Side-chain choices in a minibinder against a DUF5675 protein

The target is a protein containing DUF5675, a domain of unknown function, and the chain considered here may be just one domain of it.

Target sequence: MSKIILKTIKQPDCTLGVMTIEGSDFRCFTLELPDKGNASNVSCIPAGTYEYFKRVSNVNGNVIELRNVVGRKYVQVHTGNFTSDILGCILVGKTIADINSDGIPDVTSSGNTMKALLPILDDEGTITIERI

The site is a surface of beta strands and neighboring loops, where exposed hydrophobic side chains lie among charged ones. A minibinder of 76 residues covers it with its first helix and the loop preceding that helix.

Starting binder: DNKMDVDGYLKWVTPEQAIEIADNIYKAQKGSKSAYKNALDMLKKALKRTKDPEKRRKLEEAIKKLKEAYQKKINQ

Structure prediction before any mutation:
């Protein structure tokens, strides 16, 4: 089963990270909400190891979704440009975009990044999130 | 602006270094001179550590993009 490692650092208005996969040379940047104590809709989720599974979302297409995140539902890794459009999810991208208005970074090429990521992953596996 | 994206270094440094470089690039794009110098120094050190011609070109391109992005920011 695939093992995803997500290493992140705290920013004032977001959480920035790099995703790697054991046994693959795949890497991408990630973007999450800032740490607000796991508060729904405003915080990234707690560090730890979660099981994931692949699913199809009518809104987001092919995603992976994390199981058993305390106090949260529908925490996914999916495409998107802005953290304001995700309520605790993890965005993937090729680069971190220039922030020119509100201090929240965007990710670039998120769709292409997900298209590259998903074929590498098994249908189920784990993601380990480290807040450095 | 997508033309200010500094890319190409992610696969050529450690994940921890990549996060730190991206953090400093982000702050430099907001105008921080110290973050600019930090990002530039980290990319230059990565360039010195590699002999692979393709990796060197990619790191040199990232350095050029960083300098251009920062210069544009401070001239606003």
């Amino acid at each position: 089963m695939s093992k995803i490692i997500l290493k992140t650092i705290k920013q004032p208005d977001c959480t920035l990270g790099v995703m790697t996969i054991e046994g693959s040379d795949f890497r991408c940047f990630t973007l999450e909400l800032p740490d607000k104590g796991n508060a729904s809709n405003v915080s990234c989720i707690p560090a730890g190891t979660y099981e994931y599974f692949k699913r199809v979302s009518n809104v987001n297409g092919n995603v992976i979704e994390l199981r058993n995140v305390v106090g949260r539902k529908y925490v996914q890794v999916h495409t998107g440009n802005f953290t304001s459009d995700i309520l605790g999810c993890i965005l993937v991208g090729k680069t971190i975009a220039d922030i020119n208005s509100d201090g929240i970074p965007d990710v670039t090429s998120s769709g292409n990044t997900m298209k590259a990521l998903l074929p590498i992953l098994d249908d189920e596996g784990t993601i380990t999130i480290e807040r450095i | 602006d997508n033309k200010m994206d500094v890319d190409g270094y992610l696969k050529w440094v450690t994940p921890e270094q990549a996060i730190e470089i991206a953090d400093n690039i982000y702050k430099a794009q907001k105008g921080s001179k110290s973050a600019y110098k930090n990002a530039l120094d980290m990319l230059k050190k990565a360039l010195k550590r590699t002999k692979d011609p393709e990796k060197r070109r990619k790191l040199e391109e990232a350095i050029k993009k960083l300098k251009e992005a920062y210069q544009k920011k401070i001239n606003q």

On the target, Ile9, Val18 and Phe29 provide nonpolar surface, while Lys7, Arg27 and Thr95 offer polar partners. All structures and changes in binding described here are computed, and none is measured. Each mutant is made from, and compared with, the best design so far, called the incumbent.

1. D5L replaces an aspartate in the binder's loop with leucine, and predicted affinity falls. Asp5 forms a hydrogen bond with target Thr95, which a leucine side chain cannot do. Losing that bond is a plausible cause, although the mutant cannot be placed on the target with confidence.

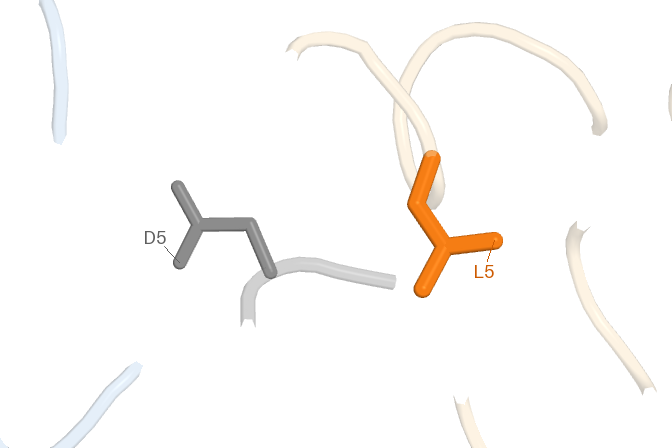
D5L, with the old binder laid onto the new pose, the old side chain gray and the new one orange; target residues, blue in close-ups, are too distant to be drawn here. Here and below, any dashes link polar atoms that lie close in one sampled model; the text goes by what most predictions agree on, which may be fewer bonds.

2. I19F puts an aromatic ring on the first helix, and predicted affinity falls sharply. The binder's Ile19 rests against target Lys7, Ile9, Gly17 and Val18. Because glycine has no side chain, this patch probably forms a shallow hollow that fits isoleucine but not the larger, rigid ring. No reliable bound arrangement emerges for the mutant.

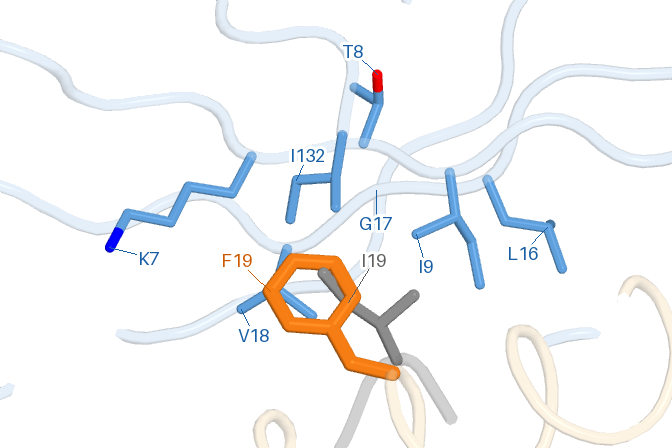
I19F among target residues including Lys7, Ile9, Leu16, Gly17 and Val18.

3. With Y9L/D23N/Y26N, one substitution in the loop and two in the helix, predicted affinity falls. In the incumbent, Tyr9 lies against target Phe29, Asp23 meets target Ile9, and Tyr26 covers target Pro105 while hydrogen bonding to the backbone of Gly103. Removing two aromatic rings probably costs buried surface, but the mutant's placement is uncertain and the effects of the three substitutions cannot be separated.

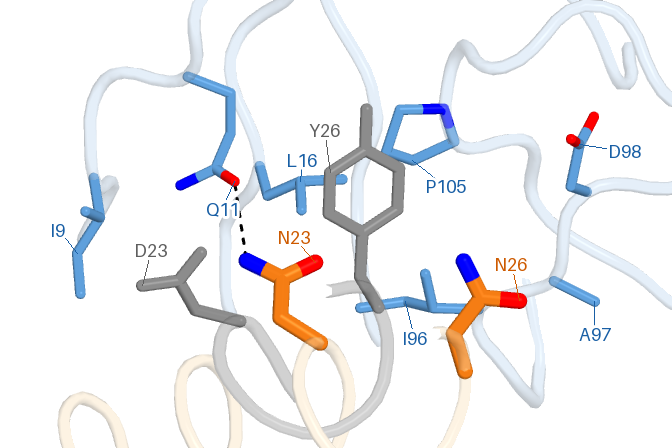
Y26N and D23N, shown with target Ile9, Gln11, Leu16, Ile96, Ala97, Asp98 and Pro105.

4. A18V adds two methyl groups to a helix residue, and the result is a large fall in predicted affinity. The binder's Ala18 only grazes target Val18 and Phe29, so there might seem to be room to fill. Yet the valine mutant has no well-defined pose. The gap may be too narrow for a branched side chain, and valine also favors helices less than alanine does.

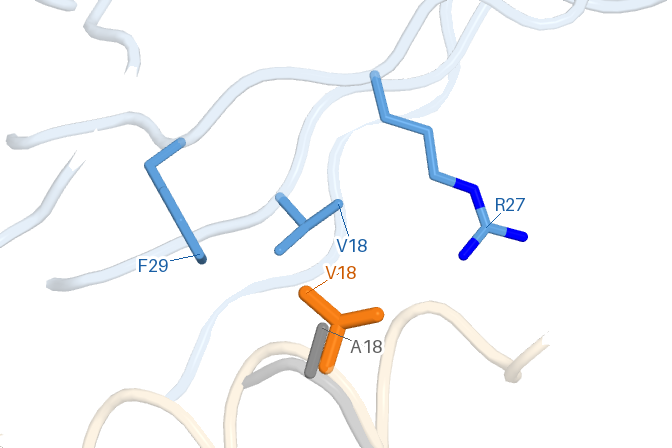
A18V beside target Val18, Arg27 and Phe29.

5. I19Q/A22D/Q29R changes three helix positions, and predicted affinity falls steeply. Ile19 normally occupies the patch around target Gly17, Ala22 sits on target Phe29, and the binder's Gln29 has no lasting contact. An amide and a carboxylate would be costly to bury on this nonpolar face, which makes the first two substitutions the likelier causes. Neither is tested alone, however, and the mutant's pose is unreliable.

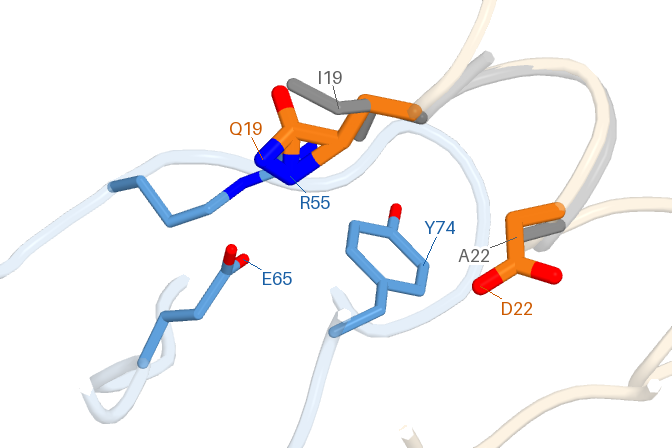
I19Q and A22D, with the old binder laid onto the new pose and target Arg55, Glu65 and Tyr74 drawn.

6. D23I exchanges a charged helix residue for a hydrophobic one, and predicted affinity rises. Whereas Asp23 touches only target Ile9, Ile23 reaches Ile9, Gln11 and Leu16. It probably extends the helix's nonpolar face and avoids stripping water from a carboxylate. The binder also shifts: its Val6 meets target Arg27 and Cys28 and its Asp5 meets Lys94, while its Tyr9 leaves Phe29 and its Leu10 stops packing against Val18 and Arg27. This mutant becomes the incumbent.

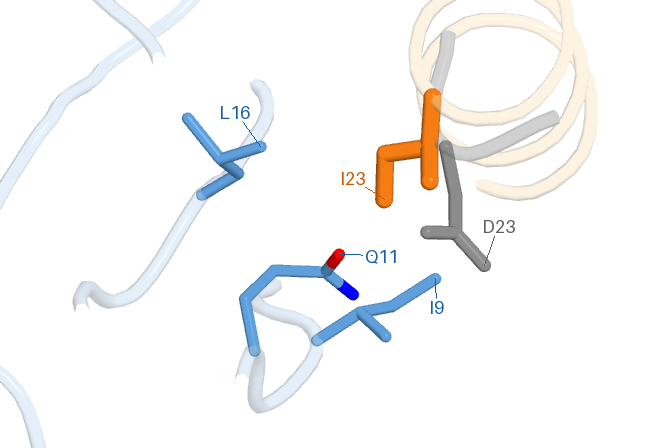
D23I with target Ile9, Gln11 and Leu16.

7. K3Y places tyrosine near the binder's amino terminus, and predicted affinity rises substantially. Neither the lysine nor the tyrosine at this loop position keeps a steady hold on the target, so the contacts do not explain the gain. The new incumbent carries K3Y/D23I.

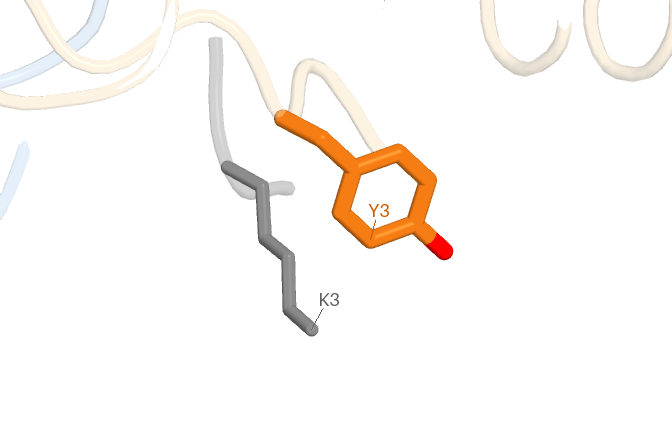
K3Y, with no target residue near enough to be drawn.

8. Y26W enlarges an aromatic residue on the helix, and predicted affinity falls. In the incumbent, Tyr26 lies against target Ile96, Ala97, Asp98 and Pro105. Tryptophan gives up Asp98 and adds Gly103 and Ile104. Other contacts appear, but the binder's Val6, Pro15 and Ile19 lose their packing against target Lys94, Thr20 and Phe29, respectively. The larger ring may fit locally at the expense of the rest of the interface.

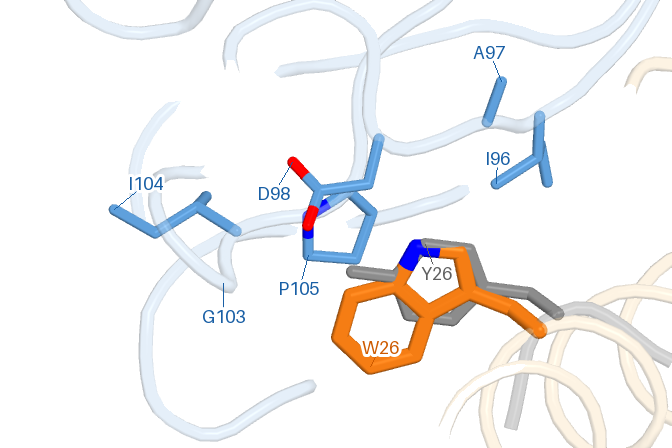
Y26W with target Ile96, Ala97, Asp98, Gly103, Ile104 and Pro105.

9. A22I, on the same face of the helix, brings a sharp fall in predicted affinity. Isoleucine keeps the alanine's contact with target Phe29 and also reaches Ile96. Meanwhile the binder's Ile19 loses target Leu16 and Phe29, and its Pro15 loses Thr20. The added bulk probably acts as a wedge, keeping the helix from settling onto the strands.

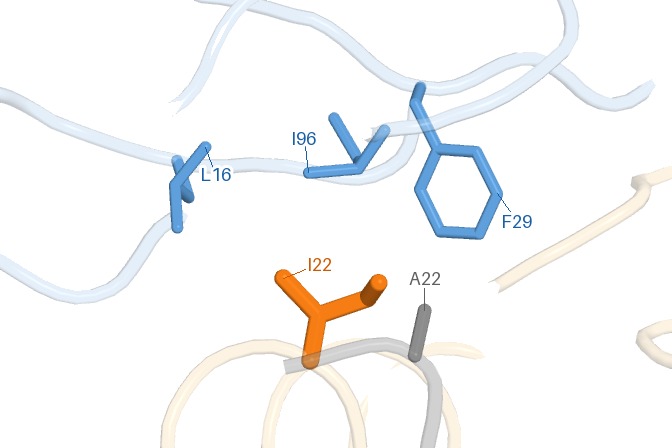
A22I next to target Leu16, Phe29 and Ile96.

10. When D7G removes a side chain from the binder's loop, predicted affinity falls a long way. The salt bridge between Asp7 and target Lys94 disappears. The neighboring binder residue, Val6, also loses its backbone hydrogen bond with Lys94 and its packing against target Arg27 and Cys28. New contacts, including those of the binder's Tyr3 with target Ala97 and Thr108, do not compensate. The missing charge and the flexibility of glycine may together loosen the loop.

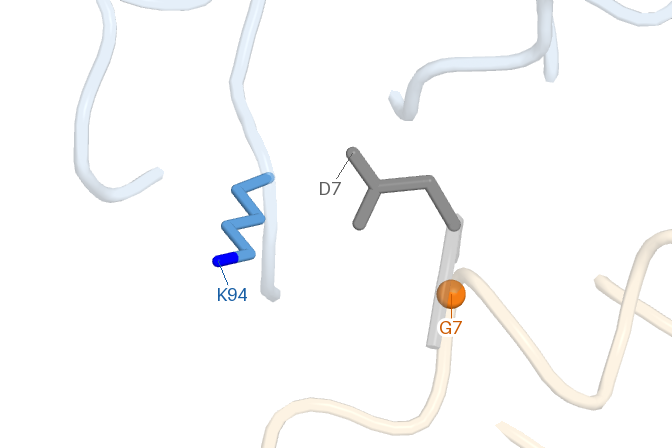
D7G and target Lys94.

11. I23M keeps this helix position hydrophobic, and predicted affinity falls steeply. Methionine retains the contact with target Leu16 but loses Ile9 and Gln11, and packing at the binder's Pro15, Glu16 and Ile19 thins as well. Since isoleucine outperforms both aspartate and methionine here, its compact, branched shape seems to matter along with its nonpolar character.

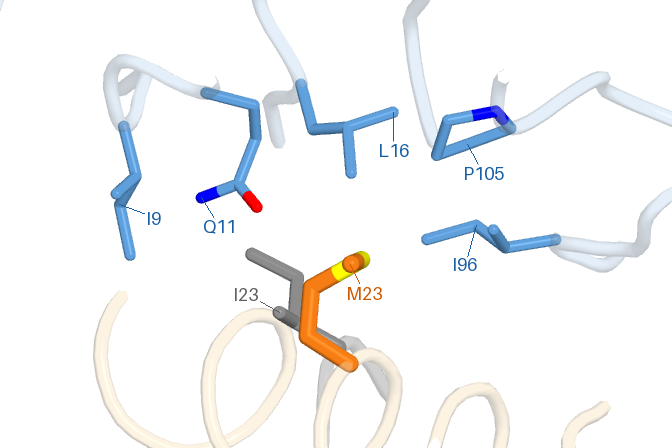
I23M with target Ile9, Gln11, Leu16, Ile96 and Pro105.

12. P15T alters the beginning of the helix, and the fall in predicted affinity is large. The proline ring touches target Val18, Thr20 and Arg27, whereas threonine keeps only Val18. The binder's Ile19 also trades target Leu16 and Phe29 for Lys7. Proline is well tolerated in the first turn of a helix, and here it probably supplies both a packing surface and a rigid junction with the loop.

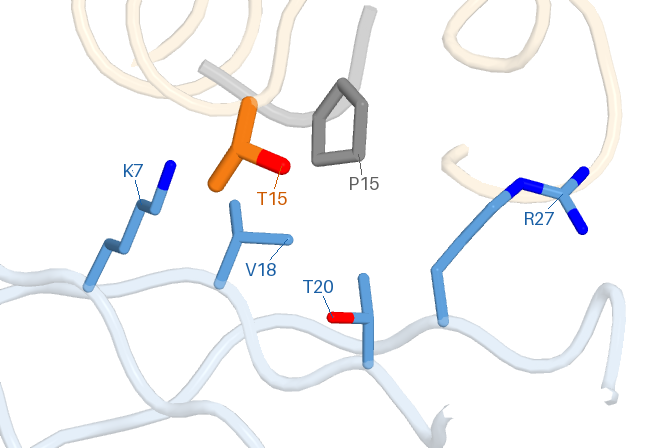
P15T beside target Lys7, Val18, Thr20 and Arg27.

13. V6W introduces the largest side chain into the binder's loop, and predicted affinity falls heavily. Val6 nestles among target Arg27, Cys28, Phe29 and Lys94, and its backbone hydrogen bonds with that of Lys94. Tryptophan maintains none of these interactions. The likely reason is that its ring cannot enter the space valine fills, leaving this part of the loop off the surface.

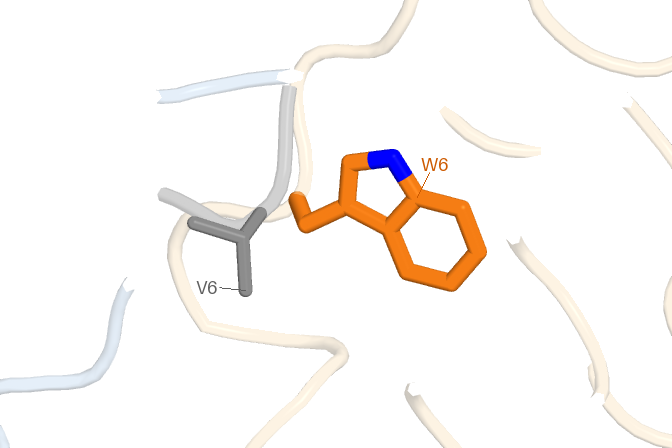
V6W, with the old binder laid onto the new pose and no target residue close enough to appear.

14. With I19Y in the helix, predicted affinity falls far below the incumbent's. Ile19 now contacts target Ile9, Leu16, Gly17, Val18 and Phe29, while the tyrosine mutant yields no trustworthy pose. Phenylalanine also fares badly here, so the size and shape of the ring are a likelier problem than the hydroxyl group.

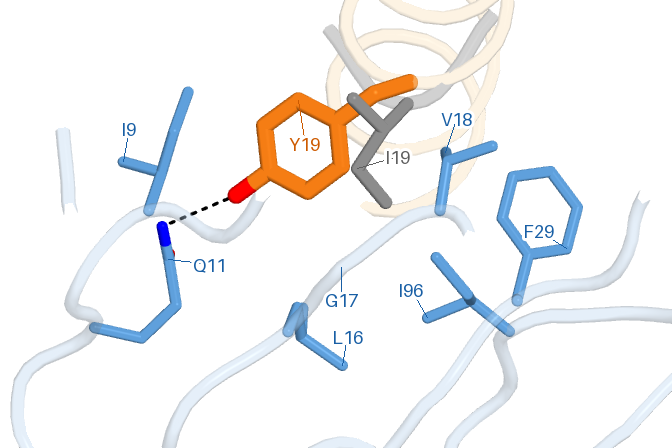
I19Y among target residues including Ile9, Leu16, Gly17, Val18 and Phe29.

15. V6Y gives the loop a tyrosine, and predicted affinity falls sharply. Tyr6 merely brushes target Arg27, Phe29 and Lys94, without the close packing or backbone hydrogen bond of valine. Together with the tryptophan result, this suggests that the loop needs a compact side chain here for its backbone to approach the target strand.

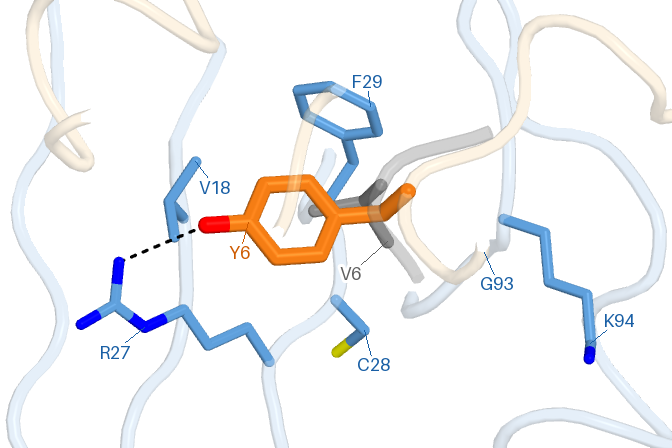
V6Y with target Val18, Arg27, Cys28, Phe29, Gly93 and Lys94.

16. N24S/Y26F/K30R makes three conservative helix substitutions, and predicted affinity falls. Binder position 24 has no stable contact either way. Phe26 keeps target Ala97, Asp98 and Pro105 but exchanges Ile96 for Ile104, and Arg30 preserves the salt bridge to Asp98 while adding a contact with Gly103. Farther away, the binder's Pro15 and Ile19 lose some packing. Those same losses recur in unrelated mutants, so they do not single out any one substitution.

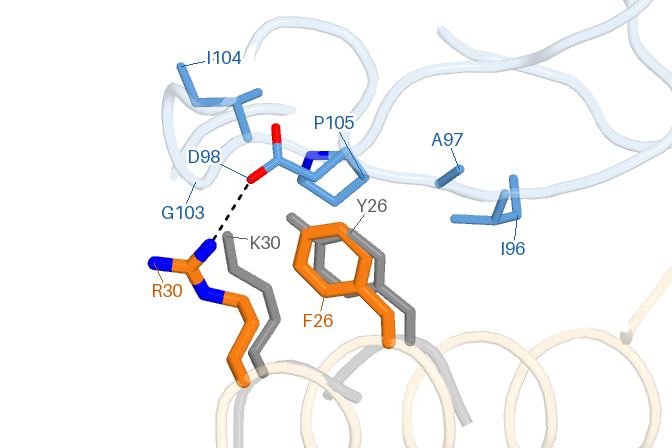
Y26F and K30R with target Ile96, Ala97, Asp98, Gly103, Ile104 and Pro105.

17. W12Y/E20I/Q29D changes one loop residue and two helix residues, and predicted affinity rises. Binder positions 12 and 29 have no persistent target contact before or after, and position 20 only skims target Ile9 in both forms. Elsewhere, the binder's Tyr26 regains its hydrogen bond to the backbone of target Gly103, while its Lys27 loses one to target Gln11. The benefit may be indirect and cannot be assigned to a single substitution. All three are carried forward.

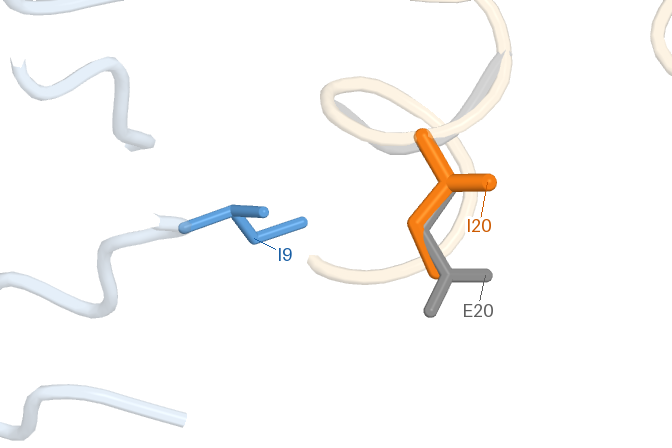
E20I beside target Ile9.

The best design overall carries K3Y/W12Y/E20I/D23I/Q29D. Its predicted affinity is far above that of the starting binder, and its interface is modelled with confidence.

Final binder: DNYMDVDGYLKYVTPEQAIIIAINIYKADKGSKSAYKNALDMLKKALKRTKDPEKRRKLEEAIKKLKEAYQKKINQ

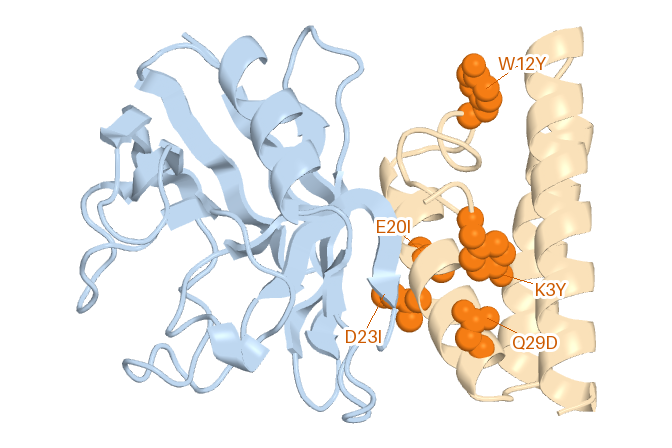
The whole final complex, with the target pale blue, the binder pale orange and the side chains that differ from the start as orange spheres.

Against this target, the predictions favor a helix with a closely fitted nonpolar face. On the binder, that means proline at 15 against target Val18, Thr20 and Arg27, isoleucine at 19 over Leu16, Gly17, Val18 and Phe29, and isoleucine at 23 against Ile9, Gln11 and Leu16. Alanine is preferred at binder positions 18 and 22, where the helix passes over target Phe29, and tyrosine at 26, where it can cover target Pro105 and hydrogen bond to the backbone of Gly103.

In the binder's loop, the predictions favor a compact valine at 6 and an aspartate at 7, both engaging target Lys94, while Leu10 and Val13 make backbone hydrogen bonds to target Arg27. Salt bridges from the binder's Glu16 to target Lys7 and from its Lys30 to target Asp98 flank the nonpolar face, although neither is tested alone. Tyr3 and the combination of Tyr12, Ile20 and Asp29 are also favored on the binder, for reasons the contacts leave open. The changes to avoid are aromatic rings at 6 or 19, added bulk at 18, 22 or 26, glycine at 7, threonine at 15, methionine at 23 and, probably, polar groups in the middle of the nonpolar face.